Designing a minibinder for CGI121, swap by swap

The surface this binder covers on CGI121, an EKC/KEOPS complex subunit from the Cicadellinae leafhoppers, is mostly helical, with a strand and a few loops at its edges. It mixes aromatic and aliphatic patches with small polar side chains. All the structures and binding outcomes here come from computation, and none has been measured.

Target sequence: MAVVKINLFNDKTLSCVLLTSVKNTSFLKKQLITGKLKCALVKPSLIVDLFQLHIAANKSVLANSLGKLTTKSVYTEILFNLSISKNISQSLVKFGIDDTDSDLIVLSFGDDSEVADIMMQIEGEIMDMAKLEDFTNETVVCKTYKISDSELSVSSLINLVVSKISTKDFVNY

Starting binder, 65 residues: MSAYEDFLKRKLEAYNIIARVKFSKNPELIKEAKKLIPRLTGNPKDFDKVISETKKLGEKLDKEQ

Co-folded model of the target and the binder:
Amino acid sequence: MAVVKINLFNDKTLSCVLLTSVKNTSFLKKQLITGKLKCALVKPSLIVDLFQLHIAANKSVLANSLGKLTTKSVYTEILFNLSISKNISQSLVKFGIDDTDSDLIVLSFGDDSEVADIMMQIEGEIMDMAKLEDFTNETVVCKTYKISDSELSVSSLINLVVSKISTKDFVNY
Amino acid sequence: MSAYEDFLKRKLEAYNIIARVKFSKNPELIKEAKKLIPRLTGNPKDFDKVISETKKLGEKLDKEQ
């Protein structure tokens, strides 16, 4: 299944699409900056599992519903929530795509029509989300989330990552 | 539903409650969350008990609204 949908707080639905061989990443970033593209574009190399995206997106929807976003939009908030850094700019640069990326995950709260419009703007190949593990760089994930070998000996990578995302506001990493 | 899928679903529910505590005005609820966090991470031996305690924290948050 190409589009994966995740049910969130307040009856919101997140649509997730994995793409490879993307040829127009610079154009997509321009469309994000100008507001002509309303989604998040995430680096797949830093994403271990859909559960990671679920947690980050739920935190965004919750903050948005309360009028308490830390960042300027519900989509930049997802990128911020994925990071353990409390620096907004560092978080957006780390988890958002850059001009040289050819693999990406699209995250959208839009309906099927809005998702279709986003997909029409991307020059790339849709991948089955089950293939996400082929894109994950576990070494970089461990470095990014400050996960030690001793932590990995007693828990899975996904459990450690989501624990850090979920507790970011209560502890220093 | 597999045991692993159930584990993740229950952990997700607990972490969503923890996320709500950030916006609580009651410092005692923040203190409760901080005590629960180390027990929710990893693969705790008392997972059912931790989930139950976290659900009770969620109920306290509901009463704030």

The binder's first helix makes most of the contact, running past target F51, L62 and S163, while its second helix reaches target T167 and F170. Each variant is built on and compared with the template, the best design so far. Swaps always refer to binder residues.

Q: Is the K22->Y variant predicted to bind more tightly or more loosely than the template?

A: Far more loosely. K22, on the first helix, forms a salt bridge with target D169. Tyrosine has no positive charge to offer, which may be why the variant cannot be placed reliably on the target.

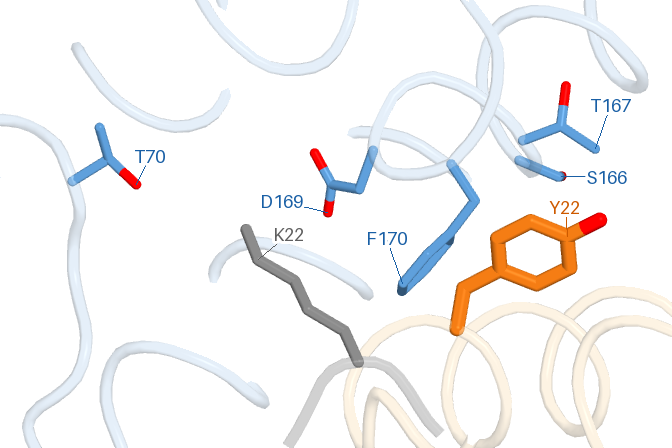
K22->Y near target D169 and F170, with the old side chain in gray, the new one in orange and target residues in blue. The close-ups each come from a single predicted structure, whose polar contacts are dashed; the text follows the consensus of the predictions, so the two can differ.

Q: Will the modelled grip on the target be less tight after N16->Y?

A: No, much tighter. N16, on the first helix, touches target F9 and hydrogen bonds to N58. Tyrosine lies against target F9, N58 and L62 and hydrogen bonds to N10, while binder L12 and E13 also reach F9. The ring probably fills space that asparagine leaves open. This variant becomes the template.

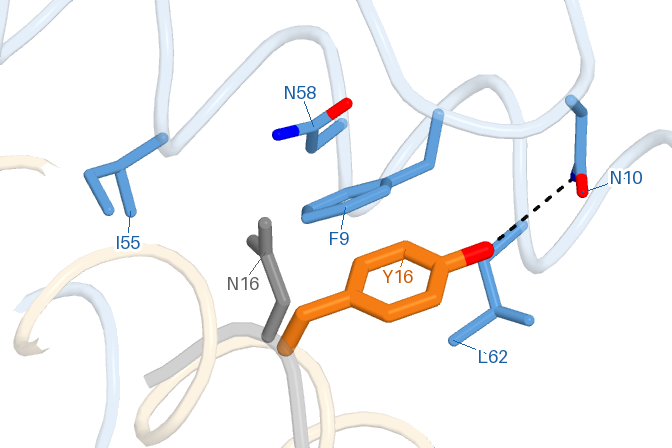
N16->Y with target F9, N10, N58 and L62.

Q: With K22->S and N43->K, would the predicted complex be more or less stable?

A: Much less stable. Serine hydrogen bonds to target D169 and touches F170, but the salt bridge is gone. Position 43, in a loop, only grazes the target either way. The lost charge pair is the likelier cause, though the swaps are not separated.

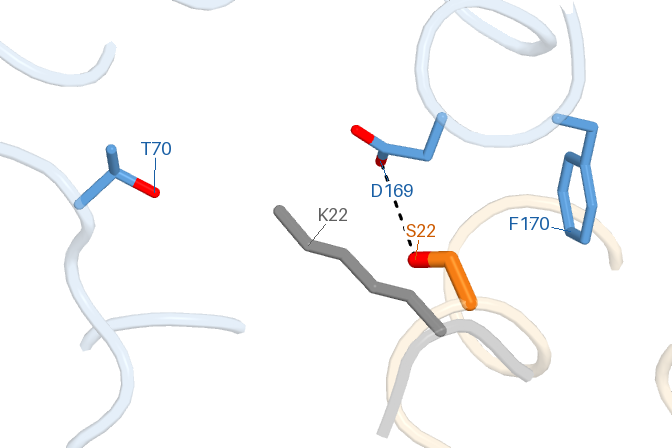
K22->S with target D169 and F170.

Q: Would you expect E13->D with F23->E to loosen the binder's hold?

A: Yes, it is predicted to loosen greatly, and no dependable binding position emerges. In the template, E13 touches target F9, and F23 rests among L62, A63, L66 and K68. A carboxylate seems ill suited to that largely greasy patch, but shortening residue 13 may also contribute.

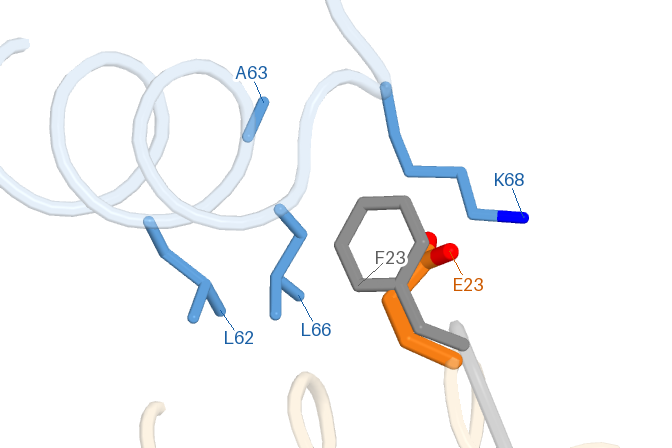
F23->E with target L62, A63, L66 and K68.

Q: Would K22->H with T41->N make a stronger or weaker predicted binder?

A: Far weaker. Histidine touches target D169 and F170 but, being mostly uncharged, makes no salt bridge. On the second helix, N41 hydrogen bonds to target S163, which threonine simply touches. Binder V21 also loses F170, and either swap could be responsible for the decline.

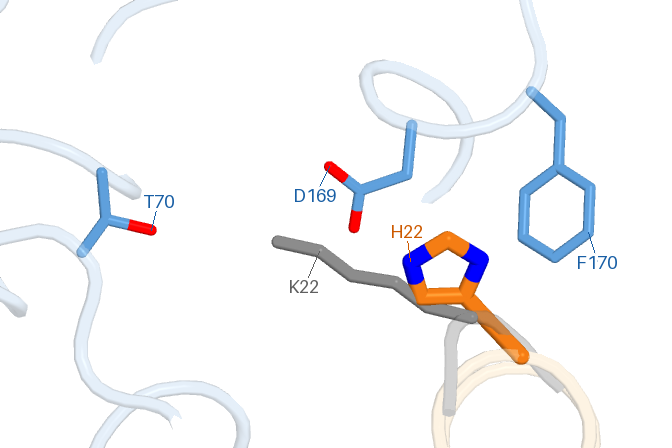
K22->H with target D169 and F170.

Q: Does F23->Y bind more tightly or more loosely in the model?

A: Neither; it binds about as well. Tyrosine keeps the contacts with target L62, A63, L66 and K68, and its hydroxyl finds no hydrogen bond partner there. The template keeps F23.

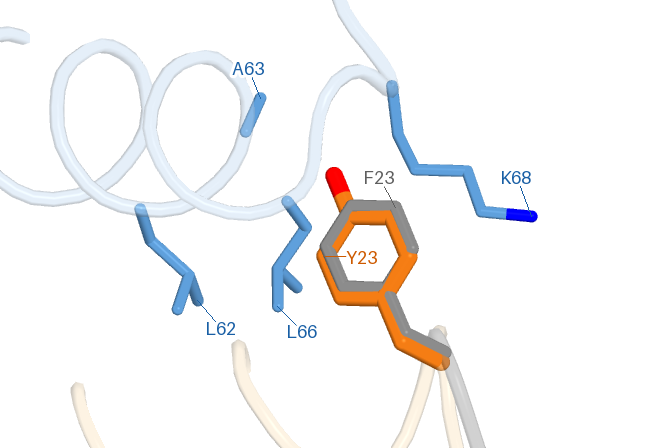
F23->Y with target L62, A63, L66 and K68.

Q: Is the target predicted to be held less tightly after K34->L?

A: Yes, far less tightly, with no trustworthy placement of the binder. K34, on the second helix, lies against target F170. Leucine might seem a natural partner for a ring, so lysine's reach or charge may be what matters.

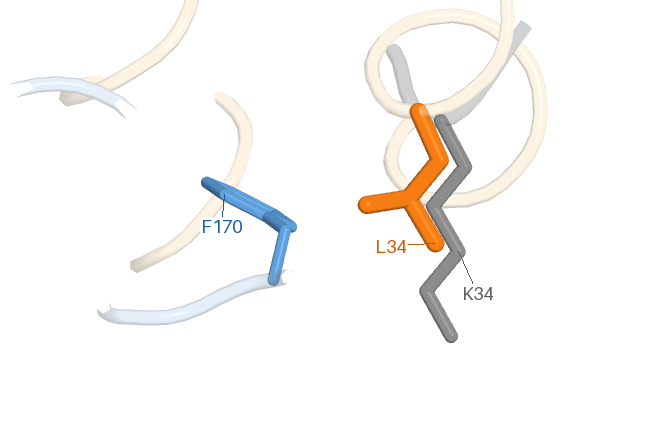
K34->L, laid onto the template's pose, beside target F170.

Q: If Y16->S and R20->K go in, is the modelled complex more or less stable?

A: Much less stable. Serine keeps only target F9, giving up N10, N58 and L62, and binder L12 and E13 lose F9. K20 touches target L62 just as arginine does, so the missing ring is the more plausible cause.

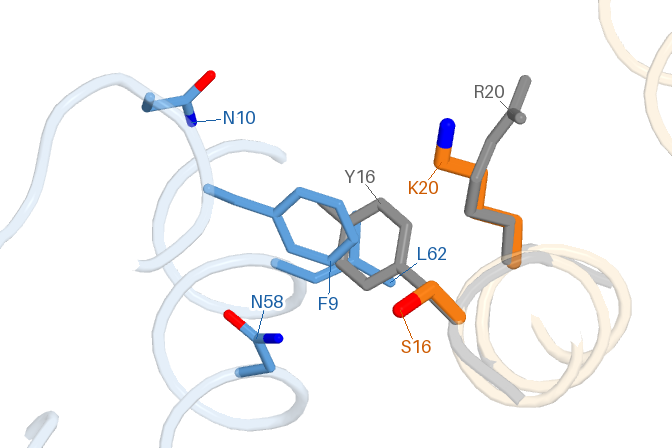
Y16->S and R20->K with target F9, N10, N58 and L62.

Q: Should we expect K11->R with F23->L to loosen the hold?

A: Yes, the predicted hold is far looser. R11, on the first helix, keeps the hydrogen bond to target N159 and adds F51. L23 keeps phenylalanine's neighbours and adds a backbone hydrogen bond to target K68. Elsewhere, though, K22 loses its salt bridge and V21 loses target F170, so one or both swaps may shift the helix.

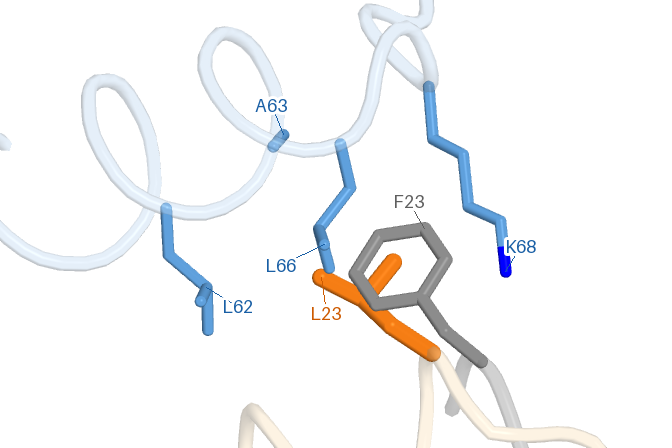
F23->L with target L62, A63, L66 and K68.

Q: Is Y15->E a stronger or weaker binder by prediction?

A: Much weaker. Y15, on the first helix, touches target I55, S163 and S166 and hydrogen bonds to S163. Glutamate touches V162 and hydrogen bonds to S166, but loses I55 and S163. Placing a charge on this uncharged surface probably costs more than the new bond returns.

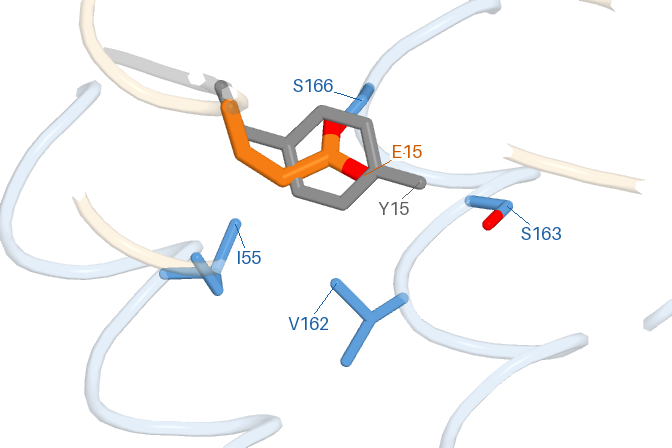
Y15->E with target I55, V162, S163 and S166.

Q: Does Y16->F give tighter or looser computed binding?

A: Looser. The ring still meets target F9, N58 and L62, but without the hydroxyl there is no hydrogen bond to N10. Binder L12 and E13 also slip off F9, suggesting that the hydroxyl helps seat this stretch of helix.

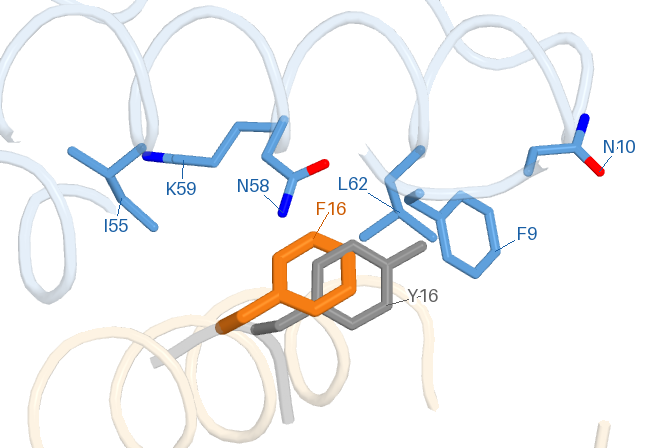
Y16->F with target F9, N10, N58 and L62.

Q: Will the target be bound less tightly in the model after K34->E?

A: Yes, far less tightly, and the binder finds no convincing position. Both leucine and glutamate remove a positive charge beside target F170. An attraction to that ring, or to the neighbouring target D169, would fit both results, though neither is demonstrated.

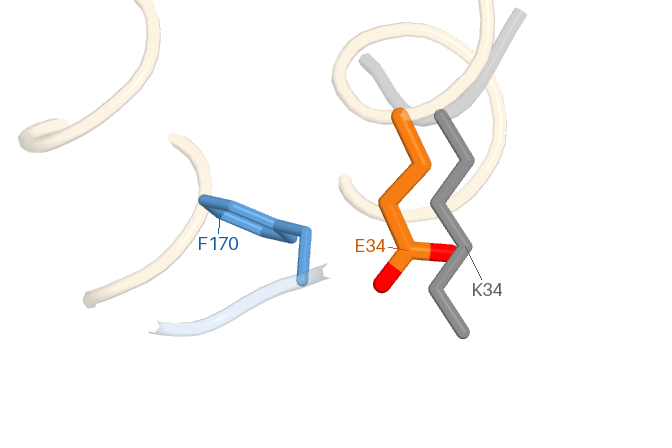
K34->E, laid onto the template's pose, beside target F170.

Q: Would Y16->M with K22->D make the predicted complex more or less stable?

A: Far less stable, leaving the new contacts too uncertain to read. Methionine gives up the ring and hydroxyl that meet target F9 and N10, and aspartate replaces the partner of target D169 with a like charge. Either could be enough.

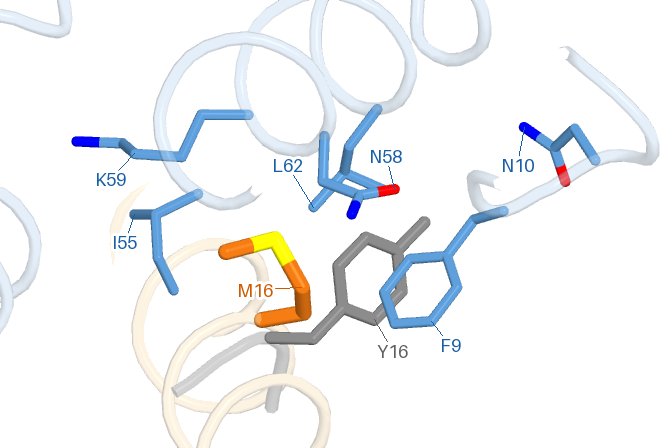
Y16->M with target F9, N10, N58 and L62.

Q: Are L12->F and Y15->N together expected to loosen the hold?

A: Yes, the modelled hold loosens greatly. F12, on the first helix, keeps target F51, H54 and I55 but loses F9. N15 hydrogen bonds to target S163 and S166 but loses I55, and binder Y16 leaves L62. Extra polar bonds do not seem to make up for the disturbed packing, whichever swap causes it.

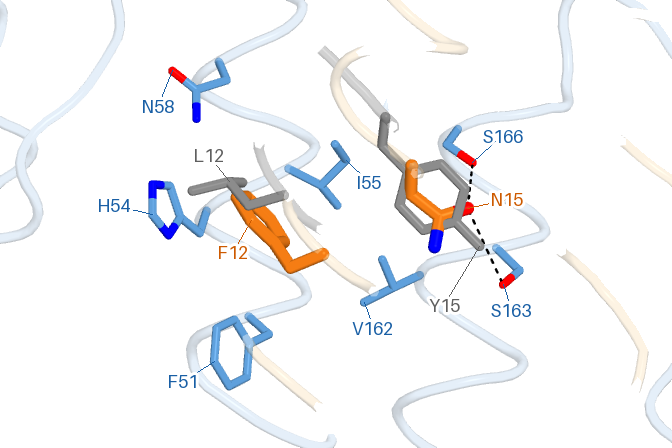
L12->F and Y15->N with target F51, H54, I55, S163 and S166.

Q: Would you call Y15->W a stronger or weaker predicted binder?

A: Weaker. Tryptophan keeps target S163 and S166 and reaches T167, but loses I55 and the hydrogen bond to S163. The drop is milder than with glutamate, suggesting that a ring suits the site and tyrosine's fits better.

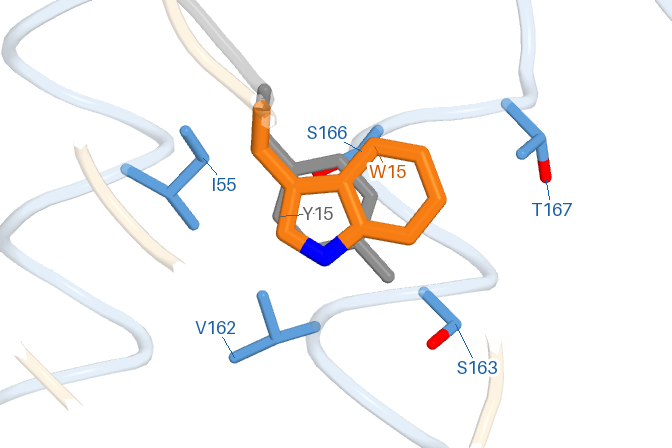
Y15->W with target I55, S163, S166 and T167.

Q: Is L12->W modelled as binding more tightly or more loosely?

A: Far more loosely, with no reliable arrangement of the complex. Leucine nestles among target F9, F51, H54 and I55, and tryptophan is probably too bulky for that space.

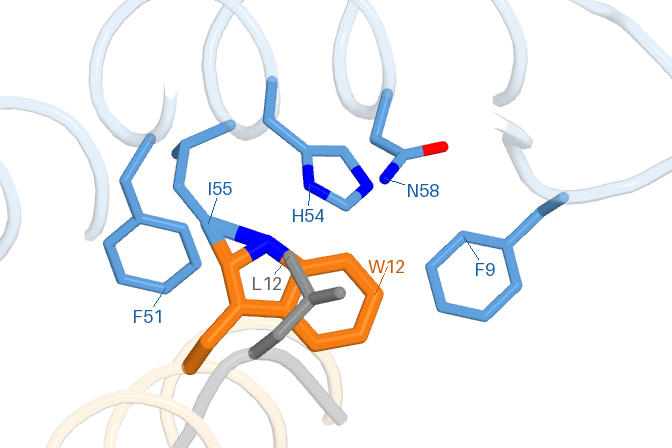
L12->W with target F9, F51, H54 and I55.

Q: Will predicted binding be less tight after F7->Y and F23->Y?

A: No, tighter. F7, on the first helix, has no lasting target contact, and Y7 only brushes N159. Y23 keeps target L62, L66 and K68, while binder Y15 gains V162, A33 gains F170 and I37 gains S163, offset by some losses. Since F23->Y alone changes little, the gain may come from Y7 or the pairing, but the contacts give no clear reason. Both swaps enter the template.

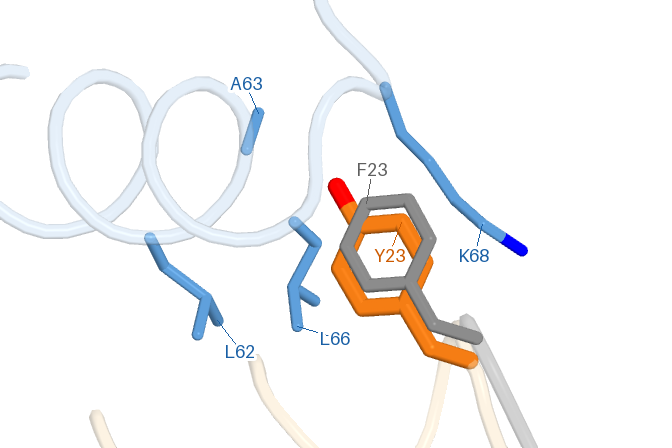
F23->Y with target L62, A63, L66 and K68.

Q: With V21->R and K22->R, is the computed complex more or less stable?

A: Much less stable, and the binder's position becomes uncertain. Arginine at 22 could in principle still pair with target D169. At 21, it replaces a compact hydrophobic contact with target F170 by a long, charged chain. Crowding there is plausible, but neither swap is tested alone.

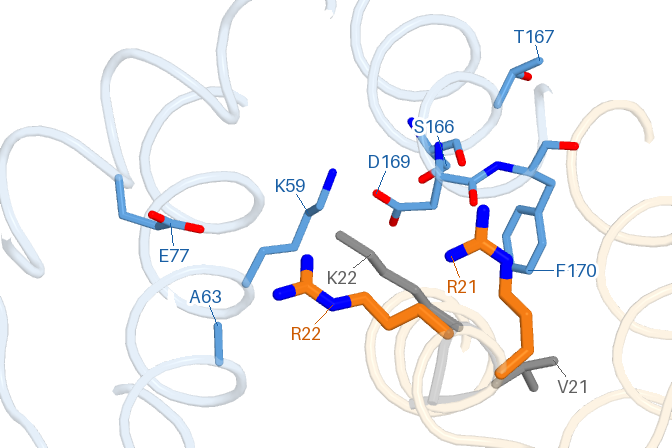
V21->R and K22->R, laid onto the template's pose, with target S166, D169 and F170.

Q: Would you expect I30->K with T41->A to loosen the hold?

A: No, it is predicted to tighten. Both sit on the second helix. K30 touches target F170 as isoleucine does, adding a positive charge near the ring. A41 keeps the backbone hydrogen bond to target S155 and the contact with N159, but loses S163. Alanine favors helices, which could help, though the contacts do not explain the gain or single out either swap. Both are carried forward.

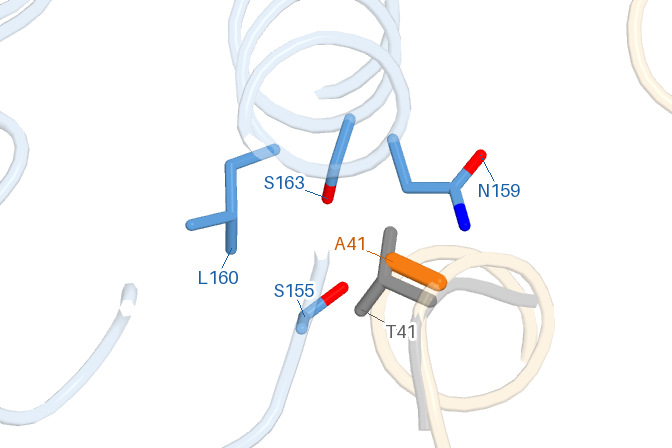
T41->A with target S155, N159 and S163.

That variant is the best design overall, carrying F7->Y, N16->Y, F23->Y, I30->K and T41->A. Its interface is modelled with confidence, and its predicted binding is far better than that of the starting design.

Final binder: MSAYEDYLKRKLEAYYIIARVKYSKNPELKKEAKKLIPRLAGNPKDFDKVISETKKLGEKLDKEQ

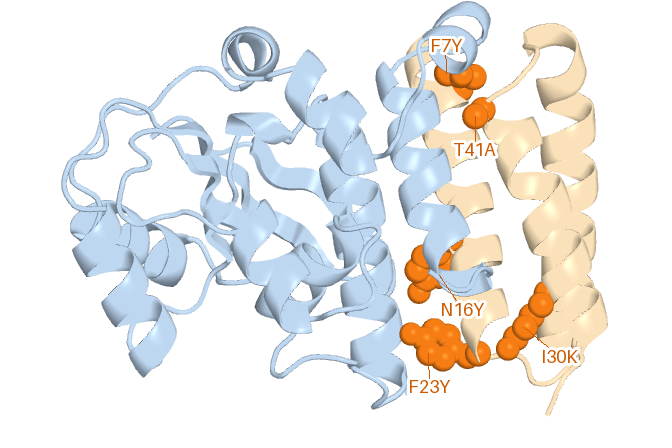
The whole final complex, with the target in pale blue, the binder in pale orange and side chains that differ from the start as orange spheres.

The predictions favor tyrosine at binder position 16, covering target F9, N58 and L62. It outperforms phenylalanine, although its hydrogen bond to N10 is absent from the final model. They also favor tyrosine at 15, against target I55, V162 and S166, and leucine at 12, against F51 and H54. Position 23 accepts phenylalanine or tyrosine on the patch around target L62 and L66.

Around target D169 and F170, the models prefer lysine at binder 22 for the salt bridge and lysine at 34 beside the ring, which I18, V21, K30, A33 and I37 also surround. Y7, K30 and A41 are supported only as parts of paired swaps.

The predictions argue against replacing K22 or K34, putting tryptophan at 12 or 15, and putting an acid at 15 or, less certainly, 23. Variants that trade a well-seated ring for new hydrogen bonds consistently fare worse in these models.